Scientist: The target is a bacterial phage-related protein: MNRDIEYIAYQGEKFTIEWYFDEKKHSQSQEYYYSLNKDERIQLLKLLKRMGDAGIIHDKTKFRHEGDKIYAFKPKPDRFLCFFFEDRKIILTNAFRKKQDKLPLTEKEKALKVMDQYTSRVKTGDYYD

The starting nanobody, numbered sequentially along its chain, is: EVQLVESGGGLVQPGGSLRLSCAASGFTFSDYTMGWFRQAPGQEREFVALILWIANITDYEDSAKGRFTISRDNAKNTVYLQMNSLKPEDTGVYFCAASDDMYLTEDDDLYWGQGTQVTVSS

Predicted complex (target, then binder):
């Protein structure tokens, strides 16, 4: 089955926000998003629109730095981890439902691995197409 | 040790201009959001302007838009606030702030300078 990968989650004036896809063309963050109900999906989309168009979300309950250049969109109770790439992109790495106040170390480690993989694959020309 | 040192405050007449500077040390300046708050006597600190570490994205409180310009020089580890068309309502102590998050919300993680006085009066 031939598919074009739909990288773009939201195309804004300040940032383009993308789902990360692995070498098997699987995106954990996109699949998690589609597992959510309609109201939950709308909550994430509102945050993506605000970030993509305005370039900033002032509310730490909705967007926060998690250390090591990993950030989180926080459409309660879910978190979508991400990183900024160059001047104009935000890459959504992985998502999960937060059960405690602290970010689970395993989820942050997954995001860091995705950041390294994405950056390497883009640098070698192996990511887009 | 993190230090933020403001300078450039003073007394100015309405309609005048001032340029504030904030020299930063003790952290990787180019990874931090920088900004300015002000505090009038008897008031809480209020946000004035910020500049992200990325894409030169800036944000301003409503009364500063069009009058104030925030900028940064990563080679000098310095953030600036150019204040034009100053009004008596701009009077207060101006504080430099820094965060490794995208915002400068008032929480326990912000670094603060000691402040510089700006007085706009006839």
């Amino acid at each position: 089955m031939n598919r074009d990968i739909e990288y773009i989650a939201y195309q804004g004036e300040k940032f383009t926000i993308e789902w990360y896809f692995d070498e098997k063309k699987h995106s954990q963050s996109q699949e998690y998003y589609y597992s959510l109900n309609k109201d939950e999906r709308i909550q994430l989309l509102k945050l993506l629109k605000r970030m993509g168009d305005a370039g900033i979300i002032h509310d730490k309950t909705k967007f926060r730095h998690e250390g090591d250049k990993i950030y989180a969109f926080k459409p309660k109770p879910d978190r979508f981890l991400c990183f900024f790439f160059e001047d104009r992109k935000i890459i959504l790495t992985n998502a999960f439902r937060k059960k405690q106040d602290k970010l689970p170390l395993t989820e942050k480690e997954k995001a860091l691995k995705v950041m390294d993989q994405y950056t390497s694959r883009v640098k070698t020309g192996d990511y887009y197409d | 040790e993190v230090q933020l040192v403001e300078s450039g405050g003073g007394l100015v007449q309405p309609g005048g201009s001032l340029r504030l500077s904030c020299a930063a040390s003790g952290f990787t300046f180019s990874d931090y959001t920088m900004g300015w708050f002000r505090q009038a006597p008897g008031q809480e600190r209020e946000f004035v302007a910020l500049i992200l570490w990325i894409a030169n994205i800036t944000d301003y409180e409503d009364s500063a838009k069009g009058r104030f310009t925030i900028s940064r020089d990563n080679a000098k580890n310095t953030v600036y606030l150019q204040m034009n068309s100053l009004k008596p309502e701009d009077t207060g102590v101006y504080f430099c702030a820094a965060s490794d998050d995208m915002y400068l919300t008032e929480d326990d993680d912000l670094y603060w300078g000691q402040g510089t006085q700006v007085t706009v009066s006839s």

All structures and binding effects here are computed predictions rather than measurements.

What does the binder mutation Ala55Gly do?

Colleague: It ranks lower than the start. Ala55, in CDR2, only grazes target Asp87, and the candidate has no reliable placement. Glycine may make the loop too flexible.

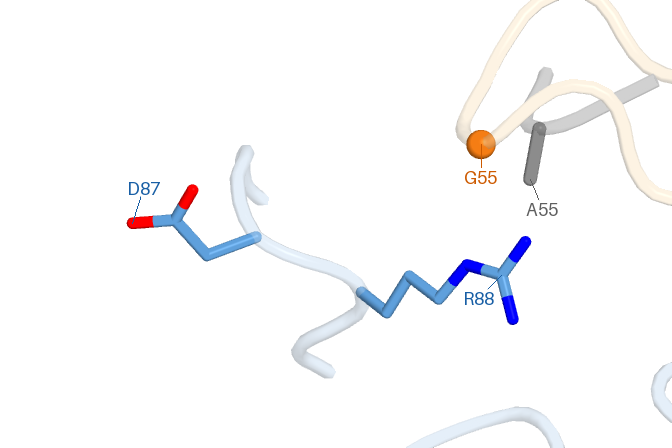
Binder Ala55Gly near target Asp87 and Arg88, with the old side chain gray, the new orange and target residues blue. Throughout, dashed lines are the polar contacts of just the one model drawn; the discussion ignores those that don't recur across predictions.

Scientist: And Ile57Tyr, in the same loop?

Colleague: Predicted binding is reduced. Binder Ile57 rests against target Phe15 and Gly55. The new pose is uncertain, but a tyrosine ring may be too bulky there.

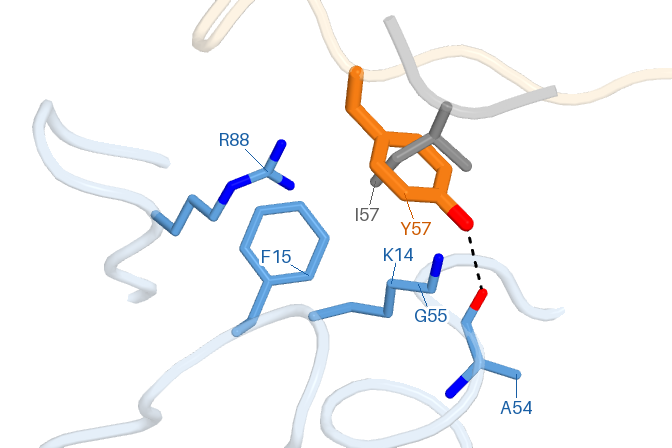
Binder Ile57Tyr near target Phe15 and Gly55.

Scientist: What about Asp59Gly + Asp100Ser?

Colleague: The predicted effect is negative. In the starting binder, CDR2's Asp59 hydrogen-bonds to target His58, while CDR3's Asp100 touches target His65 and bonds to it through its own backbone. This candidate cannot be placed confidently, and neither mutation can be singled out.

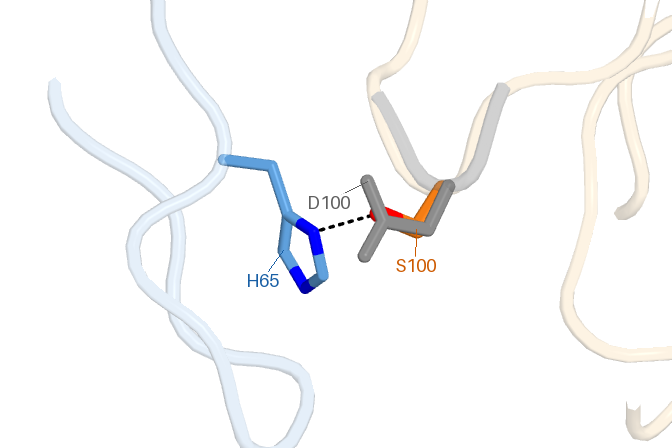
Binder Asp100Ser beside target His65.

Scientist: What happens with Asp100Arg?

Colleague: It is predicted to bind better and becomes the best design so far. Arg100 still packs against and hydrogen-bonds to target His65. It adds a bond to the backbone of target Asp68, and its own backbone bonds to target Tyr71. Arginine's length and hydrogen-bond donors probably provide reach that aspartate lacks.

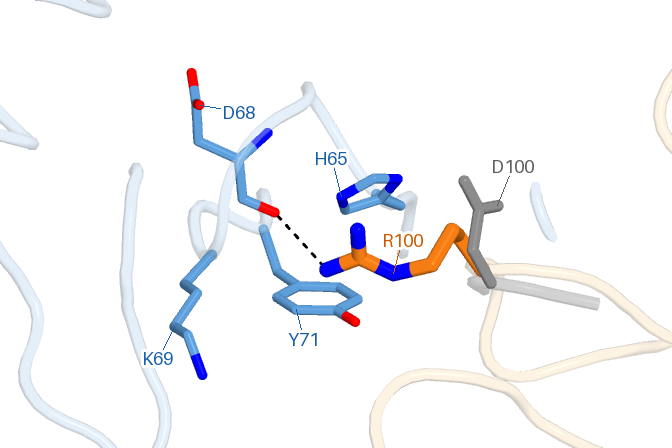
Binder Asp100Arg among target His65, Asp68 and Tyr71.

Scientist: From there, Arg100Phe?

Colleague: That ranks lower. Phenylalanine keeps the packing against target His65 and the backbone bond to Tyr71, but loses the hydrogen bonds to His65 and Asp68. Bulk alone seems insufficient.

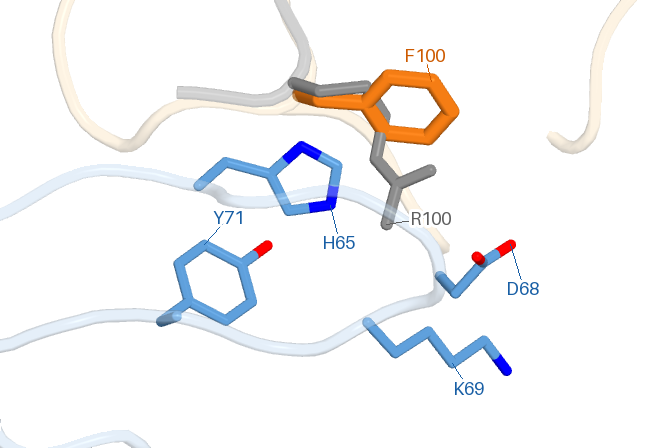
Binder Arg100Phe among target His65, Asp68 and Tyr71.

Scientist: How does Met102Leu fare, further along CDR3?

Colleague: It is predicted to bind far worse. Met102 nestles among target Met51, Ile56, Phe63 and Phe84. Leucine is also hydrophobic, yet yields no dependable pose, suggesting that this pocket suits a flexible, unbranched chain.

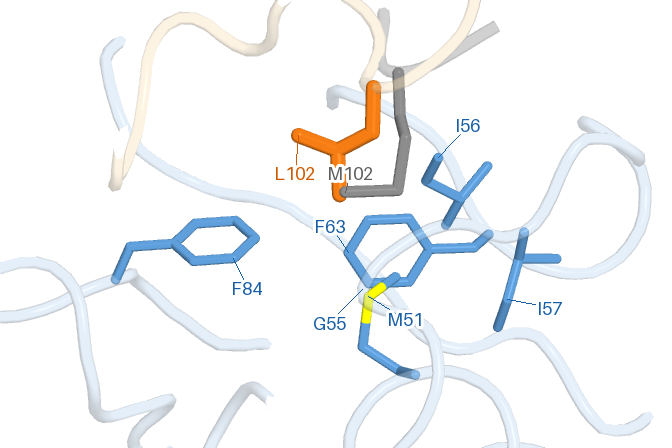
Binder Met102Leu among target Met51, Ile56, Phe63 and Phe84.

Scientist: And Ile54Arg + Asp59Met in CDR2?

Colleague: Predicted binding is greatly reduced. Ile54 lies against target Phe15, Phe84 and Asp87, and Asp59 bonds to target His58. Putting a charge beside those phenylalanines may be costly, though the pose is unresolved and the two effects are inseparable.

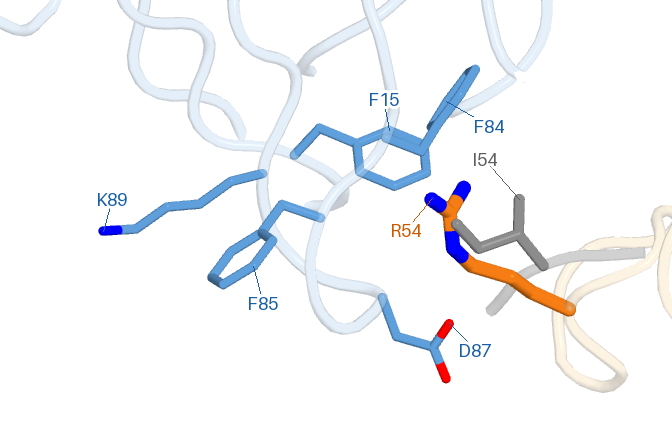
Binder Ile54Arg, laid onto the earlier design's pose, near target Phe15, Phe84 and Asp87.

Scientist: What does Arg100Ser do?

Colleague: It ranks far lower, with no trustworthy placement. Serine is presumably too short to span target His65 and Asp68 as arginine does.

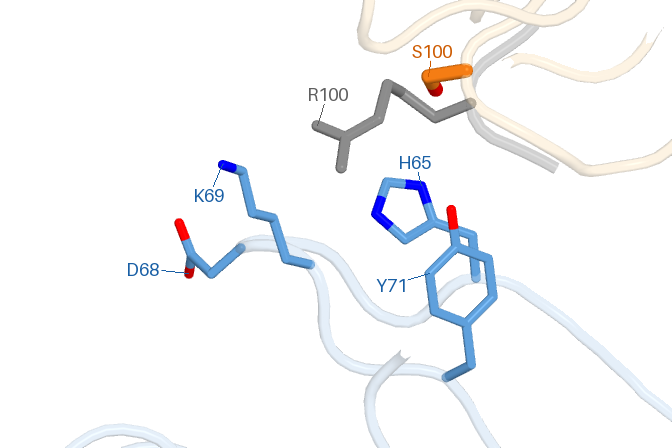
Binder Arg100Ser near target His65, Asp68 and Tyr71.

Scientist: Next door, Asp101Phe?

Colleague: The predicted effect is strongly negative. Asp101 hydrogen-bonds to the backbone of target His65, which a phenylalanine side chain cannot do. That may explain the drop, although the new arrangement is uncertain.

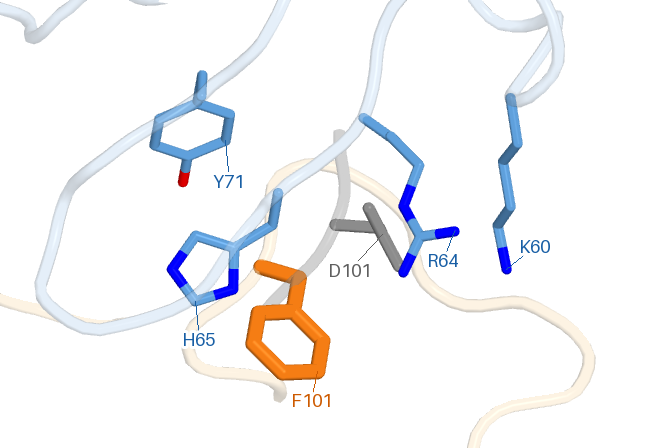
Binder Asp101Phe near target Lys60, Arg64 and His65.

Scientist: What about Leu110Asp, late in CDR3?

Colleague: Predicted binding is improved, so it carries forward with Arg100. Leu110 has no lasting target contact, whereas Asp110 forms a salt bridge with target Lys60. Binder Asp101 also gains packing against that lysine and a salt bridge to target Arg64, and binder Thr105 hydrogen-bonds to Lys60. An added acid appears to complement this positive patch.

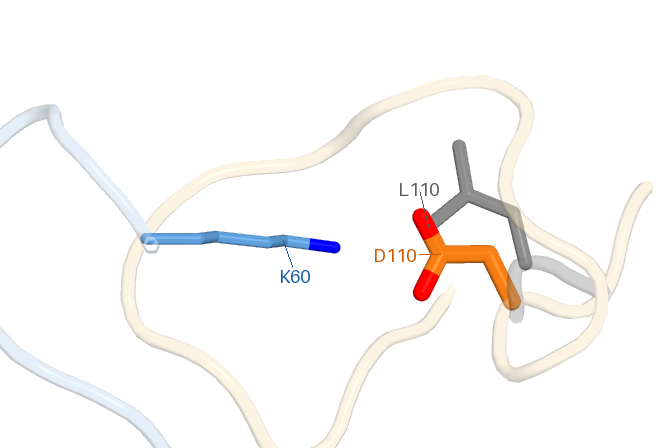
Binder Leu110Asp beside target Lys60.

Scientist: And Asp101Glu + Leu104Pro?

Colleague: The pair ranks higher and becomes the best design so far. Glu101 keeps the salt bridge to target Arg64 and the bond to the His65 backbone, and packs against His65, but lacks aspartate's bridge to Lys60. Binder Ala55 gains contact with target Phe15 and Asp87, and Met102 with target Ile57. Meanwhile, binder Thr105 stops packing against Lys60, and binder Asp109 loses a bridge to Arg64.

Neither residue at 104 steadily touches the target. Proline might stiffen CDR3, but its effect is not isolated.

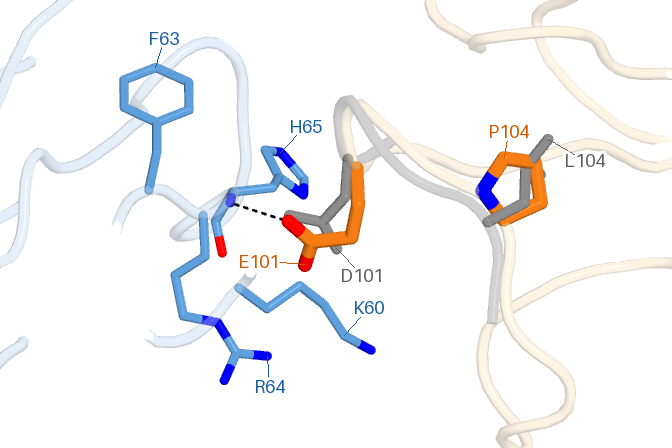
Binder Asp101Glu + Leu104Pro with target Lys60, Arg64 and His65.

Scientist: Then Asp31Glu + Glu101Asp?

Colleague: This candidate is predicted to bind better, and both mutations stay. Position 31, in CDR1, only brushes target Lys69 either way. Asp101 again bridges both target Lys60 and Arg64, and Thr105 regains its packing against Lys60. The shorter acid may fit better, though the gain belongs to the pair.

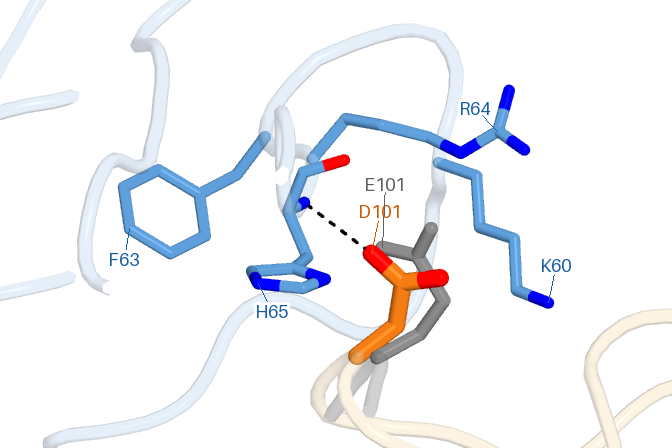
Binder Glu101Asp near target Lys60, Arg64 and His65.

Scientist: How about Trp53Glu + Asp109Tyr?

Colleague: It ranks far lower, and no convincing pose emerges. CDR2's Trp53 lies against target Tyr71 and Phe84, while Asp109 now hardly reaches target Arg64. Trading aromatic packing for a charge is a plausible cause, but Tyr109 may contribute.

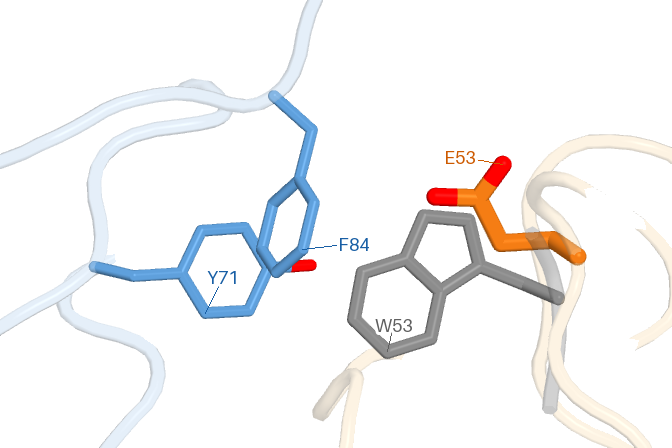
Binder Trp53Glu beside target Tyr71 and Phe84.

Scientist: What does Asp101Phe do in the current background?

Colleague: Predicted binding is again greatly reduced. The ring touches target Lys60 and Arg64, but both salt bridges and the bond to the His65 backbone vanish. Binder Arg100 also loses its bonds to target Asp68 and Tyr71, and binder Leu50 its contact with target His58, so the disruption seems to spread.

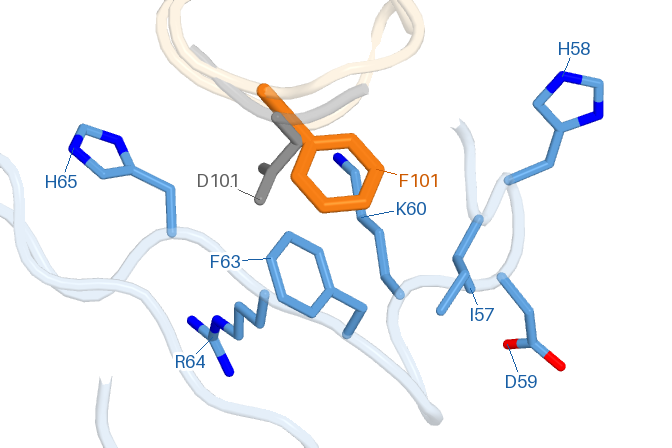
Binder Asp101Phe among target His58, Lys60, Arg64 and His65.

Scientist: And Asp59Ala alone?

Colleague: Predicted binding is essentially unchanged, and binder Asp59 stays. Alanine gives up the hydrogen bond to target His58 and most contact with target Ile56, so these apparently add little. That hints, without proof, that the partner mutations mattered more in the earlier pairs involving position 59.

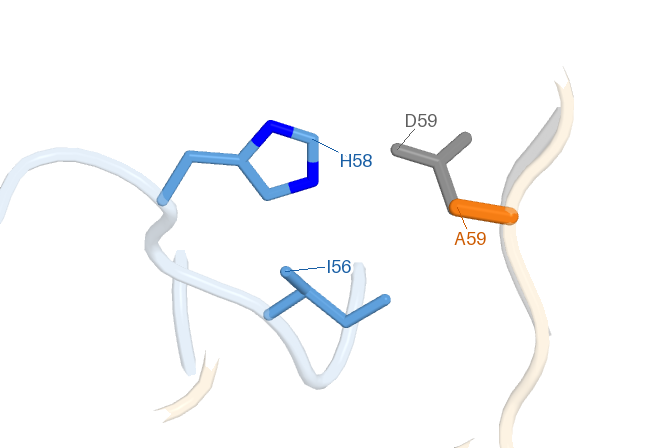
Binder Asp59Ala near target Ile56 and His58.

Scientist: What about Asp101Leu?

Colleague: It is predicted to bind far worse, with its placement in doubt. Leucine roughly resembles aspartate in shape, but its side chain can neither pair with target Lys60 and Arg64 nor hydrogen-bond to His65. The carboxylate is probably what counts.

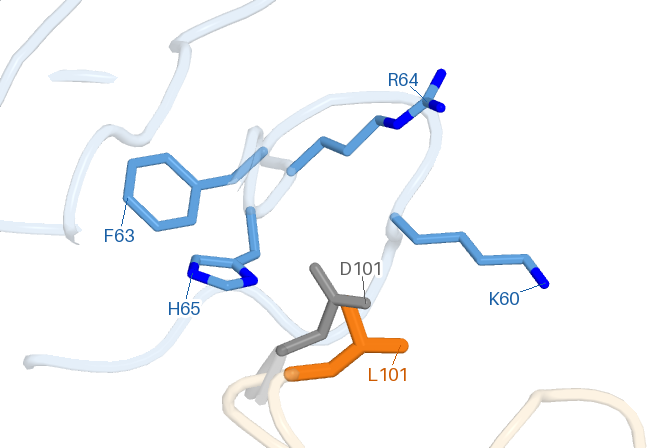
Binder Asp101Leu near target Lys60, Arg64 and His65.

Scientist: And Met102Val + Tyr103Asn?

Colleague: The predicted effect is strongly negative. Valine retains target Ile57 and Phe63 but no longer reaches Met51, Ile56 or Phe84. Asn103 touches target His58, as tyrosine does. Binder Leu50 loses its His58 contact, and Asp101 its bridge to target Arg64. An underfilled pocket is a likely explanation, though Asn103 could share the blame.

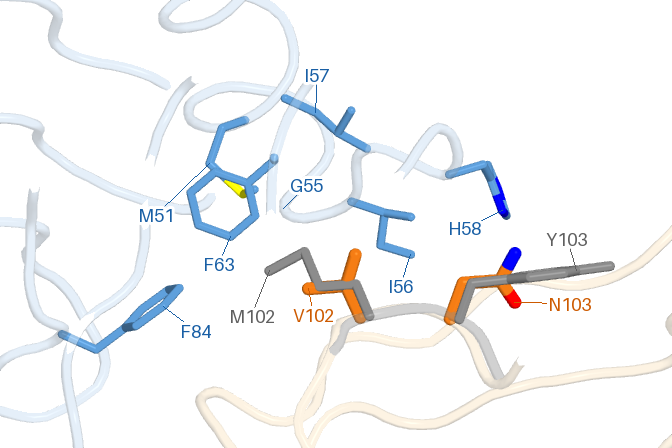
Binder Met102Val + Tyr103Asn among target Met51, Ile56, His58, Phe63 and Phe84.

Scientist: What does Leu52Asp do in CDR2?

Colleague: It ranks far lower. Leu52 packs against target Ile56, whereas aspartate merely skims target Phe15 and Gly55. Its neighbours gain contacts, including a hydrogen bond from Trp53 to target Tyr71, but Ile54 loses target Asp87 and Met102 loses target Phe84. A charge seems poorly suited to this hydrophobic surface.

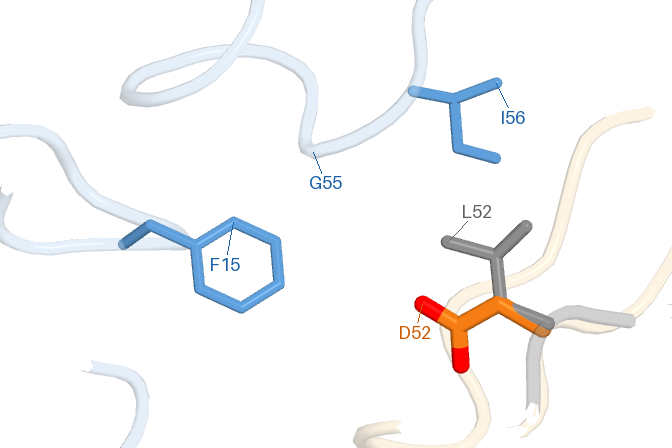
Binder Leu52Asp near target Phe15, Gly55 and Ile56.

Scientist: Which design is best overall?

Colleague: The one carrying Asp31Glu + Asp100Arg + Leu104Pro + Leu110Asp, which has a confidently modelled interface and is predicted to bind far better than the start: EVQLVESGGGLVQPGGSLRLSCAASGFTFSEYTMGWFRQAPGQEREFVALILWIANITDYEDSAKGRFTISRDNAKNTVYLQMNSLKPEDTGVYFCAASRDMYPTEDDDDYWGQGTQVTVSS

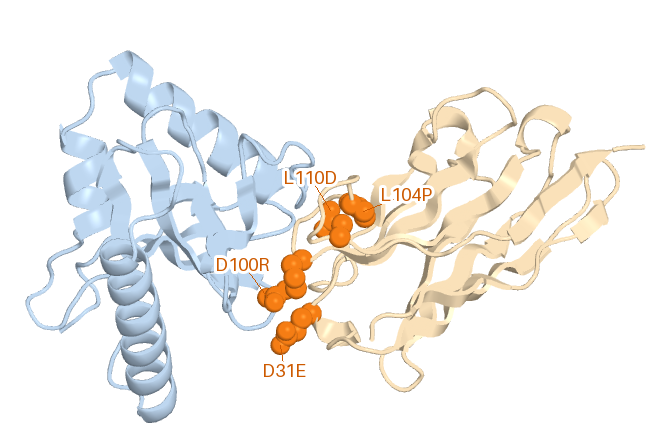
The final complex, with the target pale blue, the binder pale orange and side chains that differ from the start as orange spheres.

Scientist: What does this target want from a binder?

Colleague: The predictions favor closely fitted hydrophobic packing beside a polar network. Binder Met102 fills the pocket around target Met51, Ile56, Phe63 and Phe84, while binder Leu52, Trp53, Ile54 and Ile57 cover the adjoining surface. Position 100 does best with arginine, a long hydrogen-bond donor reaching target His65 and Asp68. Acids suit 101, facing target Lys60 and Arg64, and 110, facing Lys60. Binder position 59 tolerates alanine, and the separate value of Glu31 and Pro104 is unknown.

The predictions disfavor hydrophobic residues at 101, serine or phenylalanine at 100, leucine at 102, aspartate at 52, glycine at 55 and tyrosine at 57. Valine at 102 and charges at 53 or 54 also look risky, though that evidence comes only from paired mutations.